# Nanobody contacts with a Prevotellaceae helix-turn-helix protein

This site asked a binder to cover exposed sulfur-containing and aromatic side chains while accommodating the charges around them. A helix placed methionine beside arginine and lysine, and nearby loops and strands added cysteine, tyrosine, acidic residues and open backbone groups. The target was a helix-turn-helix type 11 domain-containing protein from Prevotellaceae, possibly a single domain of it, and the binder was a nanobody (VHH). All structures and outcomes described here were predicted by computation, and none was measured.

Target sequence: MELRNEIHRLNSLHRLIKMCNTGSPDELAHKLHISKRHLYNVLDDLRALGAKIDYSRSDYTFYYTNSFELHLVLII

Starting nanobody: DVQLVESGGGLVQPGGSLRLSCAASGDISSLNRMGWYRQAPGKQRELVATIASDGGTIYADSVKGRFTISRDNAKNTVYLQMNSLRPEDTAVYYCNAIKALSVDYTEDYWGQGTLVTVSS

Co-folded model of the target and the binder:
Amino acid sequence: MELRNEIHRLNSLHRLIKMCNTGSPDELAHKLHISKRHLYNVLDDLRALGAKIDYSRSDYTFYYTNSFELHLVLII
Amino acid sequence: DVQLVESGGGLVQPGGSLRLSCAASGDISSLNRMGWYRQAPGKQRELVATIASDGGTIYADSVKGRFTISRDNAKNTVYLQMNSLRPEDTAVYYCNAIKALSVDYTEDYWGQGTLVTVSS
């Protein structure tokens, strides 16, 4: 259960960043139903996987600066 | 089954200008964002600029004020006007389009690339 929720959260975060549609850090944490501390930890997890992530204050979004792709599936 | 065709690359002197075009065709109904990436030899492919269907733009810091992305929704074409070109802008430029499959999933489409060389 908790692993499925984390995979869903990572995929959702990835989609929002990729589409440049995250909102502010507070708004993004609210969308994901997590704390801001947890959000920054997940962003750091994406960075550890090779993502380069910046934030746009004018567009209120996180975005990738590299061509990062995430393909997380649960194979049971 | 989205096809992206880039054009407009070439050799230009520092300080010069080029305009890149990328035409999208095929199953284009769900393309939410189009943009340009570039890859220099030995480097990771990096974002240059991206534009949403509503016209919202994001630029890499290295190109702000010099490059302008625009979109013609009727032609399903995006353009990159590159001004004040520098040798560090030398790269293969790739058109990218992002198709929204669901709230959780997207699919990327890439062109084959067009070479831009900035050299005196």

Residues are numbered sequentially along each chain, without an antibody numbering scheme. In the starting model, the nanobody's CDR1 and CDR2 covered target M19, C20 and Y63, while CDR3 followed the target helix from H8 to M19. Framework residues Y37, R45, L47 and W110 met the target stretch from Y63 to S67. Every mutation below was made in the nanobody, and each design was compared with the running best, initially the starting sequence.

## CDR3 and CDR1 along the target helix

Design 1 made the CDR3 mutation Y105→D, and predicted affinity stayed about level. The tyrosine had only grazed target N11 and R15, and the aspartate remained at the fringe of R15. An opposite charge nearby was not enough to form a salt bridge, and the mutation was not kept.

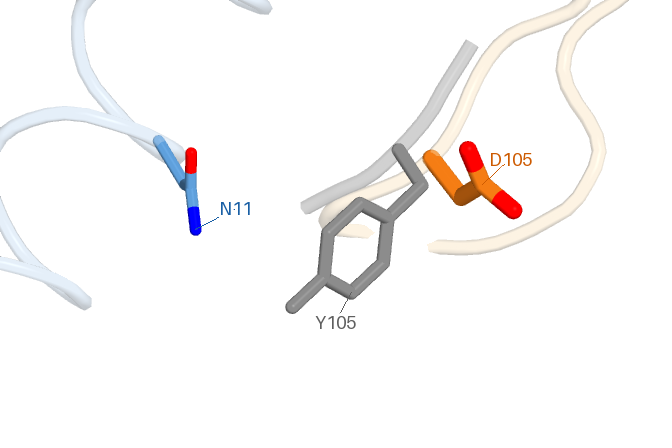
Y105→D near target N11, with the old side chain in gray, the new one in orange and the target residue in blue. Throughout, dashed lines are the polar contacts of just the one model drawn; only those that persist from model to model count as bonds in the text.

Design 2 combined N32→G in CDR1 with Y105→K and D108→S in CDR3, and the modelled interface deteriorated sharply. N32 had rested against target M19, and D108 had formed a salt bridge with target K18. The variant could not be placed reliably, so its contacts were unknown. Losing that bridge while adding a lysine near a basic helix was a plausible cause, but no mutation could be singled out.

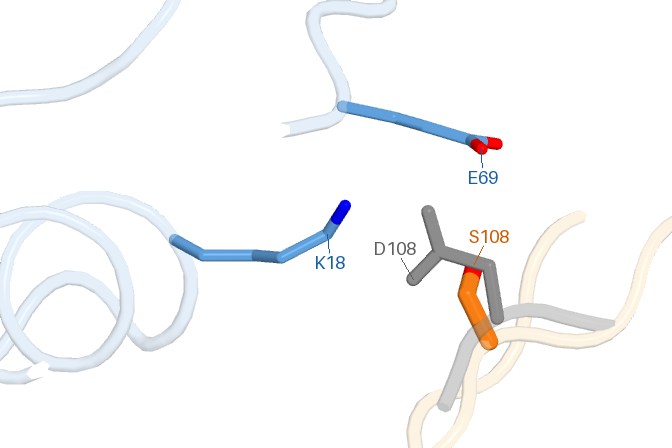
D108→S with target K18 and E69, the variant laid onto the earlier design's pose.

## CDR2 and CDR1 around target M19 and C20

Design 3 introduced I58→M in CDR2, and predicted affinity fell. Isoleucine had sat against target C20 and Y63. Methionine kept those neighbours and also reached target S56, D59 and T61, so wider contact did not mean a better fit. A compact, branched side chain may have suited this spot better than a flexible one extending toward polar residues.

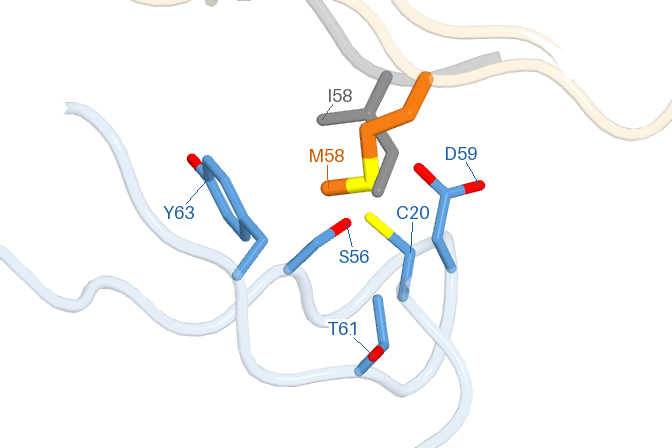
I58→M with target C20, S56, D59, T61 and Y63.

Design 4 carried R33→Y in CDR1 with T50→S and I58→V in CDR2, and predicted affinity fell steeply. R33 had lain across target M19 and C20 and hydrogen-bonded to the M19 backbone. T50 had skimmed C20, and I58 had covered C20 and Y63. No dependable binding arrangement emerged, possibly because so much of the cover around the target cysteine changed at once.

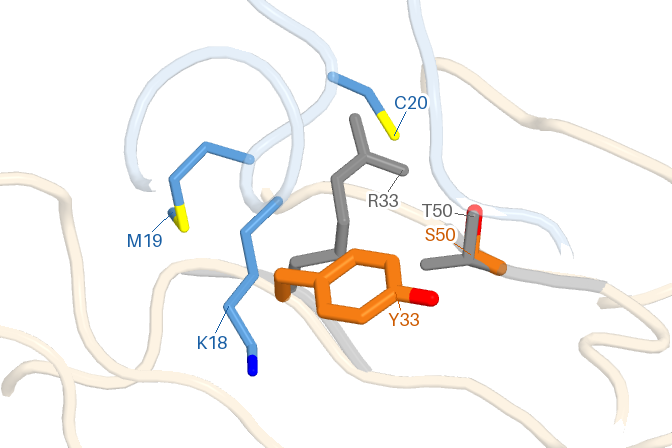
R33→Y and T50→S with target K18, M19 and C20, the variant superimposed on the earlier design's pose.

With R33→K alone, design 5 saw the modelled interface deteriorate. Lysine preserved the positive charge, but the nanobody's placement became uncertain, leaving it unclear whether any of arginine's contacts with target M19 and C20 survived. Charge alone therefore seemed insufficient at this position. The starting sequence remained the running best.

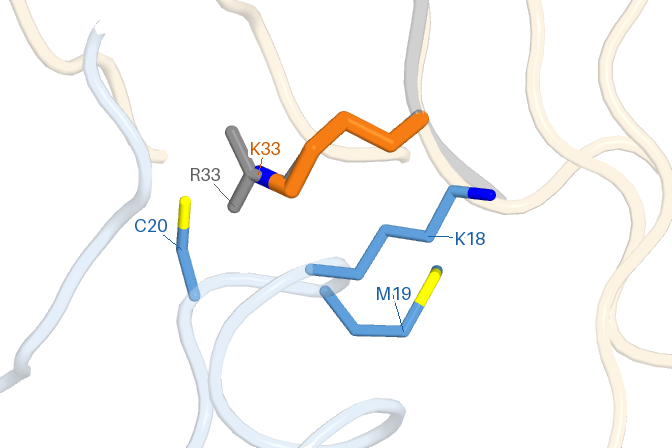
R33→K with target K18, M19 and C20.

## The loops facing target R15 and M19

Design 6 made the CDR3 mutation A100→D, and predicted affinity rose. Alanine had scarcely reached target R15, whereas aspartate formed a salt bridge with it and also leaned against target M19. The new charge pair probably outweighed the loss of a backbone hydrogen bond from nanobody V103 to R15. This design became the running best.

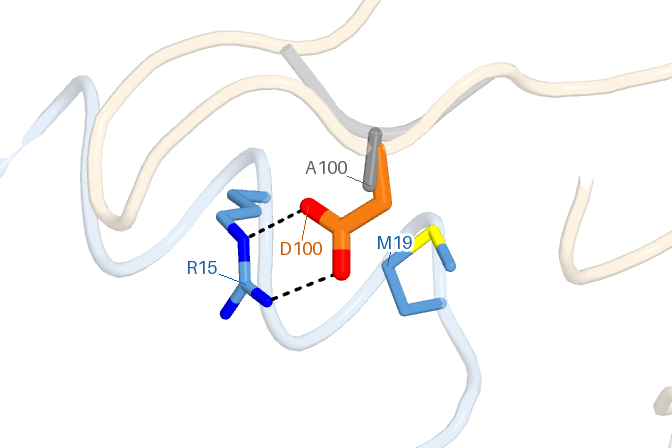
A100→D with target R15 and M19.

In design 7, R33→A, D100→S and Y105→K came together, and the modelled interface deteriorated greatly. Alanine removed most of the side chain that had covered target M19 and C20, serine could not keep the salt bridge to target R15, and lysine put a positive charge where tyrosine had skirted that arginine. Any of these could have contributed, and the model offered no trustworthy complex to distinguish them.

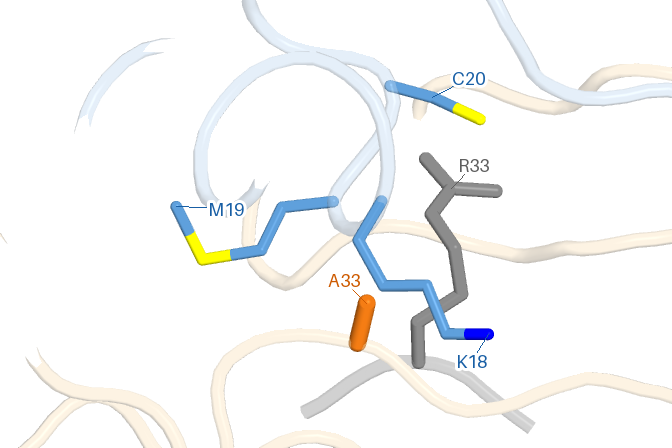
R33→A with target K18, M19 and C20.

Design 8 joined N32→D in CDR1 and T57→A in CDR2 to the reversion D100→A, and predicted affinity hardly moved. Position 32 still lay against target M19, and position 57 stayed at the edge of target D59, but the salt bridge to target R15 disappeared. The contacts did not explain why this loss was tolerated. The bridge appeared helpful rather than essential, and the running best retained D100.

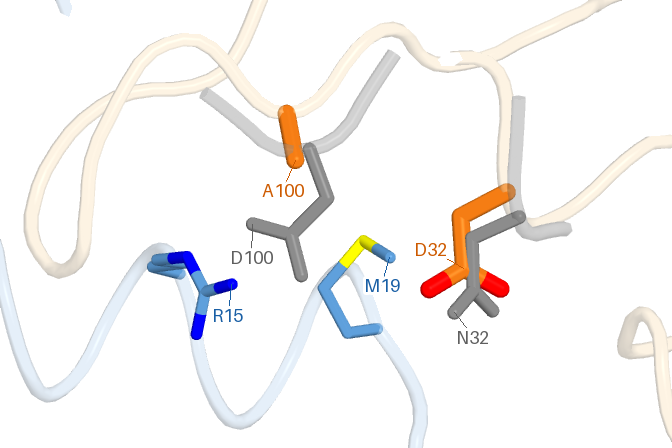
D100→A and N32→D with target R15 and M19.

Design 9, V103→L in CDR3, left the modelled interface about as it was. Both side chains made only glancing contact with target S12 and R15, so the larger one apparently found no useful surface to bury. Valine stayed.

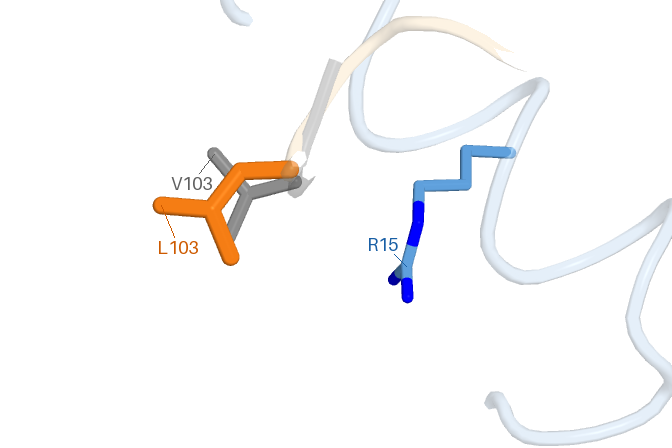
V103→L with target R15.

## CDR3 and CDR2 at the end of the target helix

Design 10 introduced I98→V in CDR3, and the modelled interface improved. Valine kept isoleucine's contacts with target K18 and M19. The gains appeared elsewhere, as nanobody D108 settled against target E69 and framework W110 formed a hydrogen bond with it. Trimming the side chain may have let the neighbouring surfaces close up. This became the running best, carrying V98 and D100.

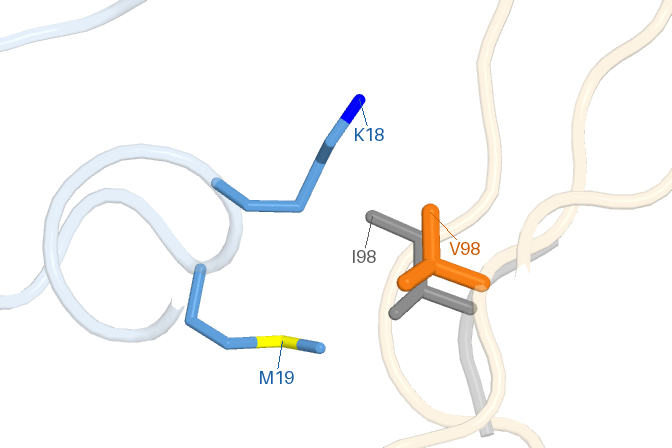
I98→V with target K18 and M19.

Design 11 placed G56→R in CDR2, and predicted affinity was essentially unchanged. Glycine had made no lasting contact, while arginine reached the backbone of target C20 with a hydrogen bond. The cost of ordering and partly desolvating a long, charged side chain may have offset that bond. Design 10 remained the running best.

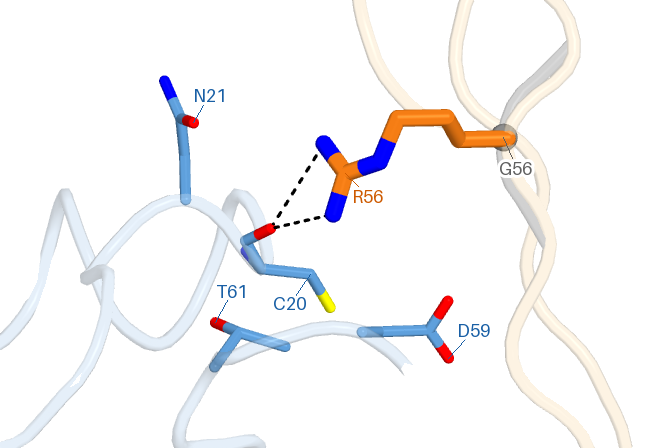
G56→R with target C20, N21, D59 and T61.

After the single CDR3 mutation D108→M in design 12, predicted affinity fell sharply. Aspartate had paired with target K18 despite lying close to the like charge of target E69. Methionine removed both the attraction and the possible repulsion, and the model no longer settled on a credible complex. This suggested that the salt bridge mattered more than the repulsion, although methionine's extra bulk could also have interfered.

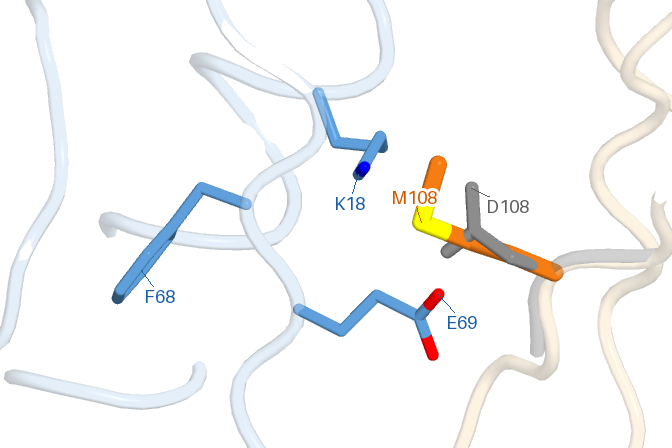
D108→M with target K18, F68 and E69, the variant overlaid on the earlier design's pose.

## The patch from target M19 to N21

Design 13 combined R33→M in CDR1, G56→R in CDR2 and V103→P in CDR3, and the modelled interface improved. M33 kept the cover over target M19 and C20 but gave up arginine's hydrogen bond to the M19 backbone. R56 now bonded to the backbones of both M19 and C20 and lay against target N21. P103, like valine, remained peripheral to the target helix.

Since G56→R alone had made little difference, the gain seemed to need at least one of its companions. Methionine may have supplied nonpolar cover while R56 took over the backbone bond, and proline may have stiffened CDR3, but these contributions were not separated. All three mutations passed into the new running best.

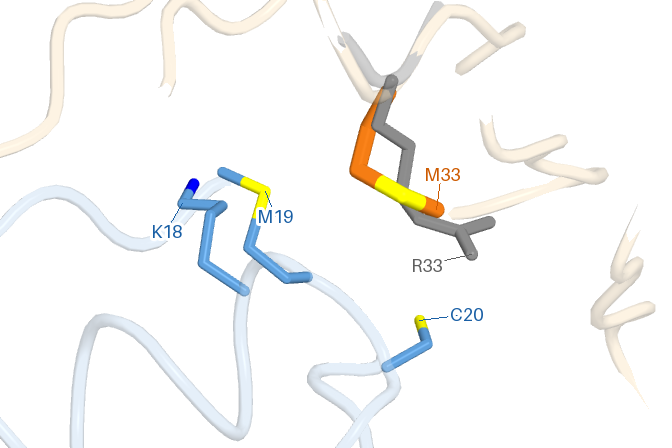
R33→M with target K18, M19 and C20.

## Loop positions near target H8 and D59

Design 14 made the CDR3 mutation D104→Q, and predicted affinity held steady. Glutamine stayed against target H8 and N11 but lost aspartate's hydrogen bond to H8. That bond apparently added little, perhaps because water could replace it. The mutation was not adopted.

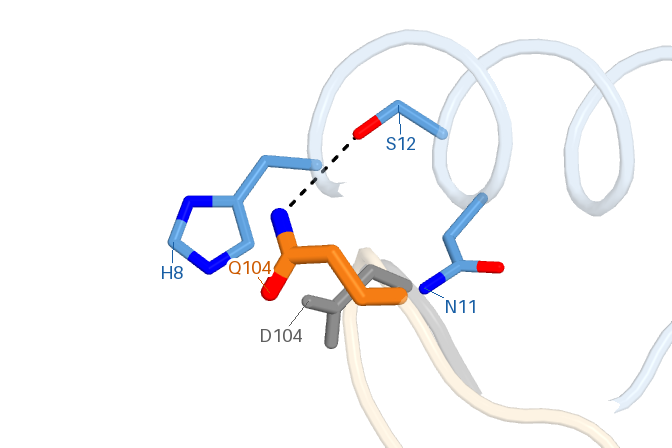
D104→Q with target H8, N11 and S12.

With D104→Y in design 15, the modelled interface neither improved nor deteriorated appreciably. Tyrosine also lacked the hydrogen bond, but it touched target S12 as well as H8 and N11. An acid, an amide and an aromatic ring all fared similarly, suggesting a tolerant position, and the running best kept D104.

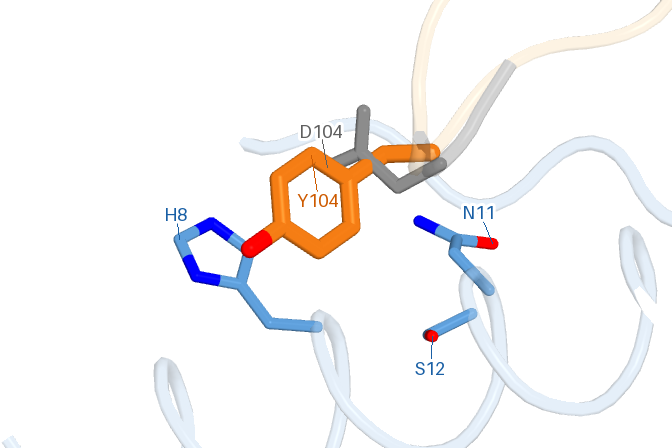
D104→Y with target H8, N11 and S12.

Design 16 introduced T57→I in CDR2, with no clear change in predicted affinity. Threonine and isoleucine each only brushed target D59, so exchanging a hydroxyl for hydrocarbon probably had little to act on. Threonine was retained.

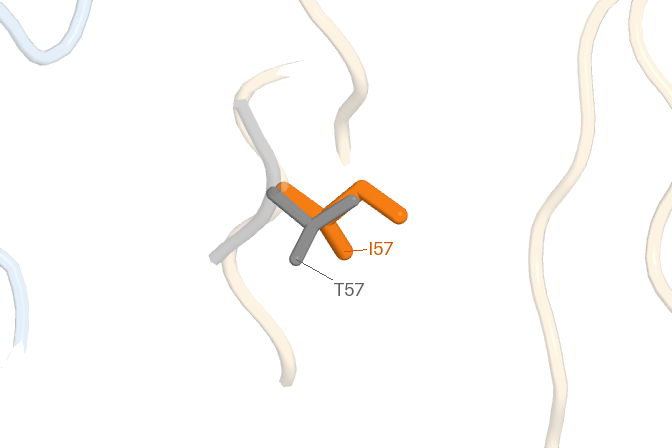
T57→I, with no target residue close enough to be drawn.

## The interface as a whole

Design 13 was the best overall. It carried R33→M, G56→R, I98→V, A100→D and V103→P, and its confidently modelled interface was greatly improved over that of the starting nanobody.

Final nanobody: DVQLVESGGGLVQPGGSLRLSCAASGDISSLNMMGWYRQAPGKQRELVATIASDGRTIYADSVKGRFTISRDNAKNTVYLQMNSLRPEDTAVYYCNAVKDLSPDYTEDYWGQGTLVTVSS

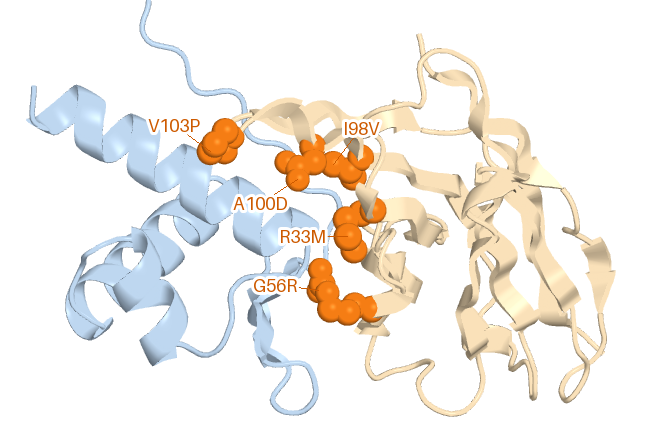
The whole final complex, with the target in pale blue, the nanobody in pale orange and the side chains that differ from the start as orange spheres.

The predictions favored a binder that covered target M19 and C20 with closely fitting nonpolar groups. In the best design these came from M33, a branched I58 that also met target Y63, and a small V98 beside target K18. A hydrogen bond from arginine to the M19 backbone was present in both the starting and final models, supplied first from position 33 and later from 56. The framework, which was never varied, added backbone hydrogen bonds from R45 and L47 to target S67 and T65, and hydrogen bonds from Q44 and W110 to target K52 and E69.

Along the basic helix, the predictions favored short acidic side chains within reach of a partner, most clearly D108 against target K18 and less decisively D100 against target R15. Nanobody positions 57, 103, 104 and 105 tolerated the single mutations tried, without gain. The changes to avoid, as modelled, were methionine at 108 or 58, lysine at 33, and combinations that stripped away the K18 salt bridge or put alanine or tyrosine at position 33.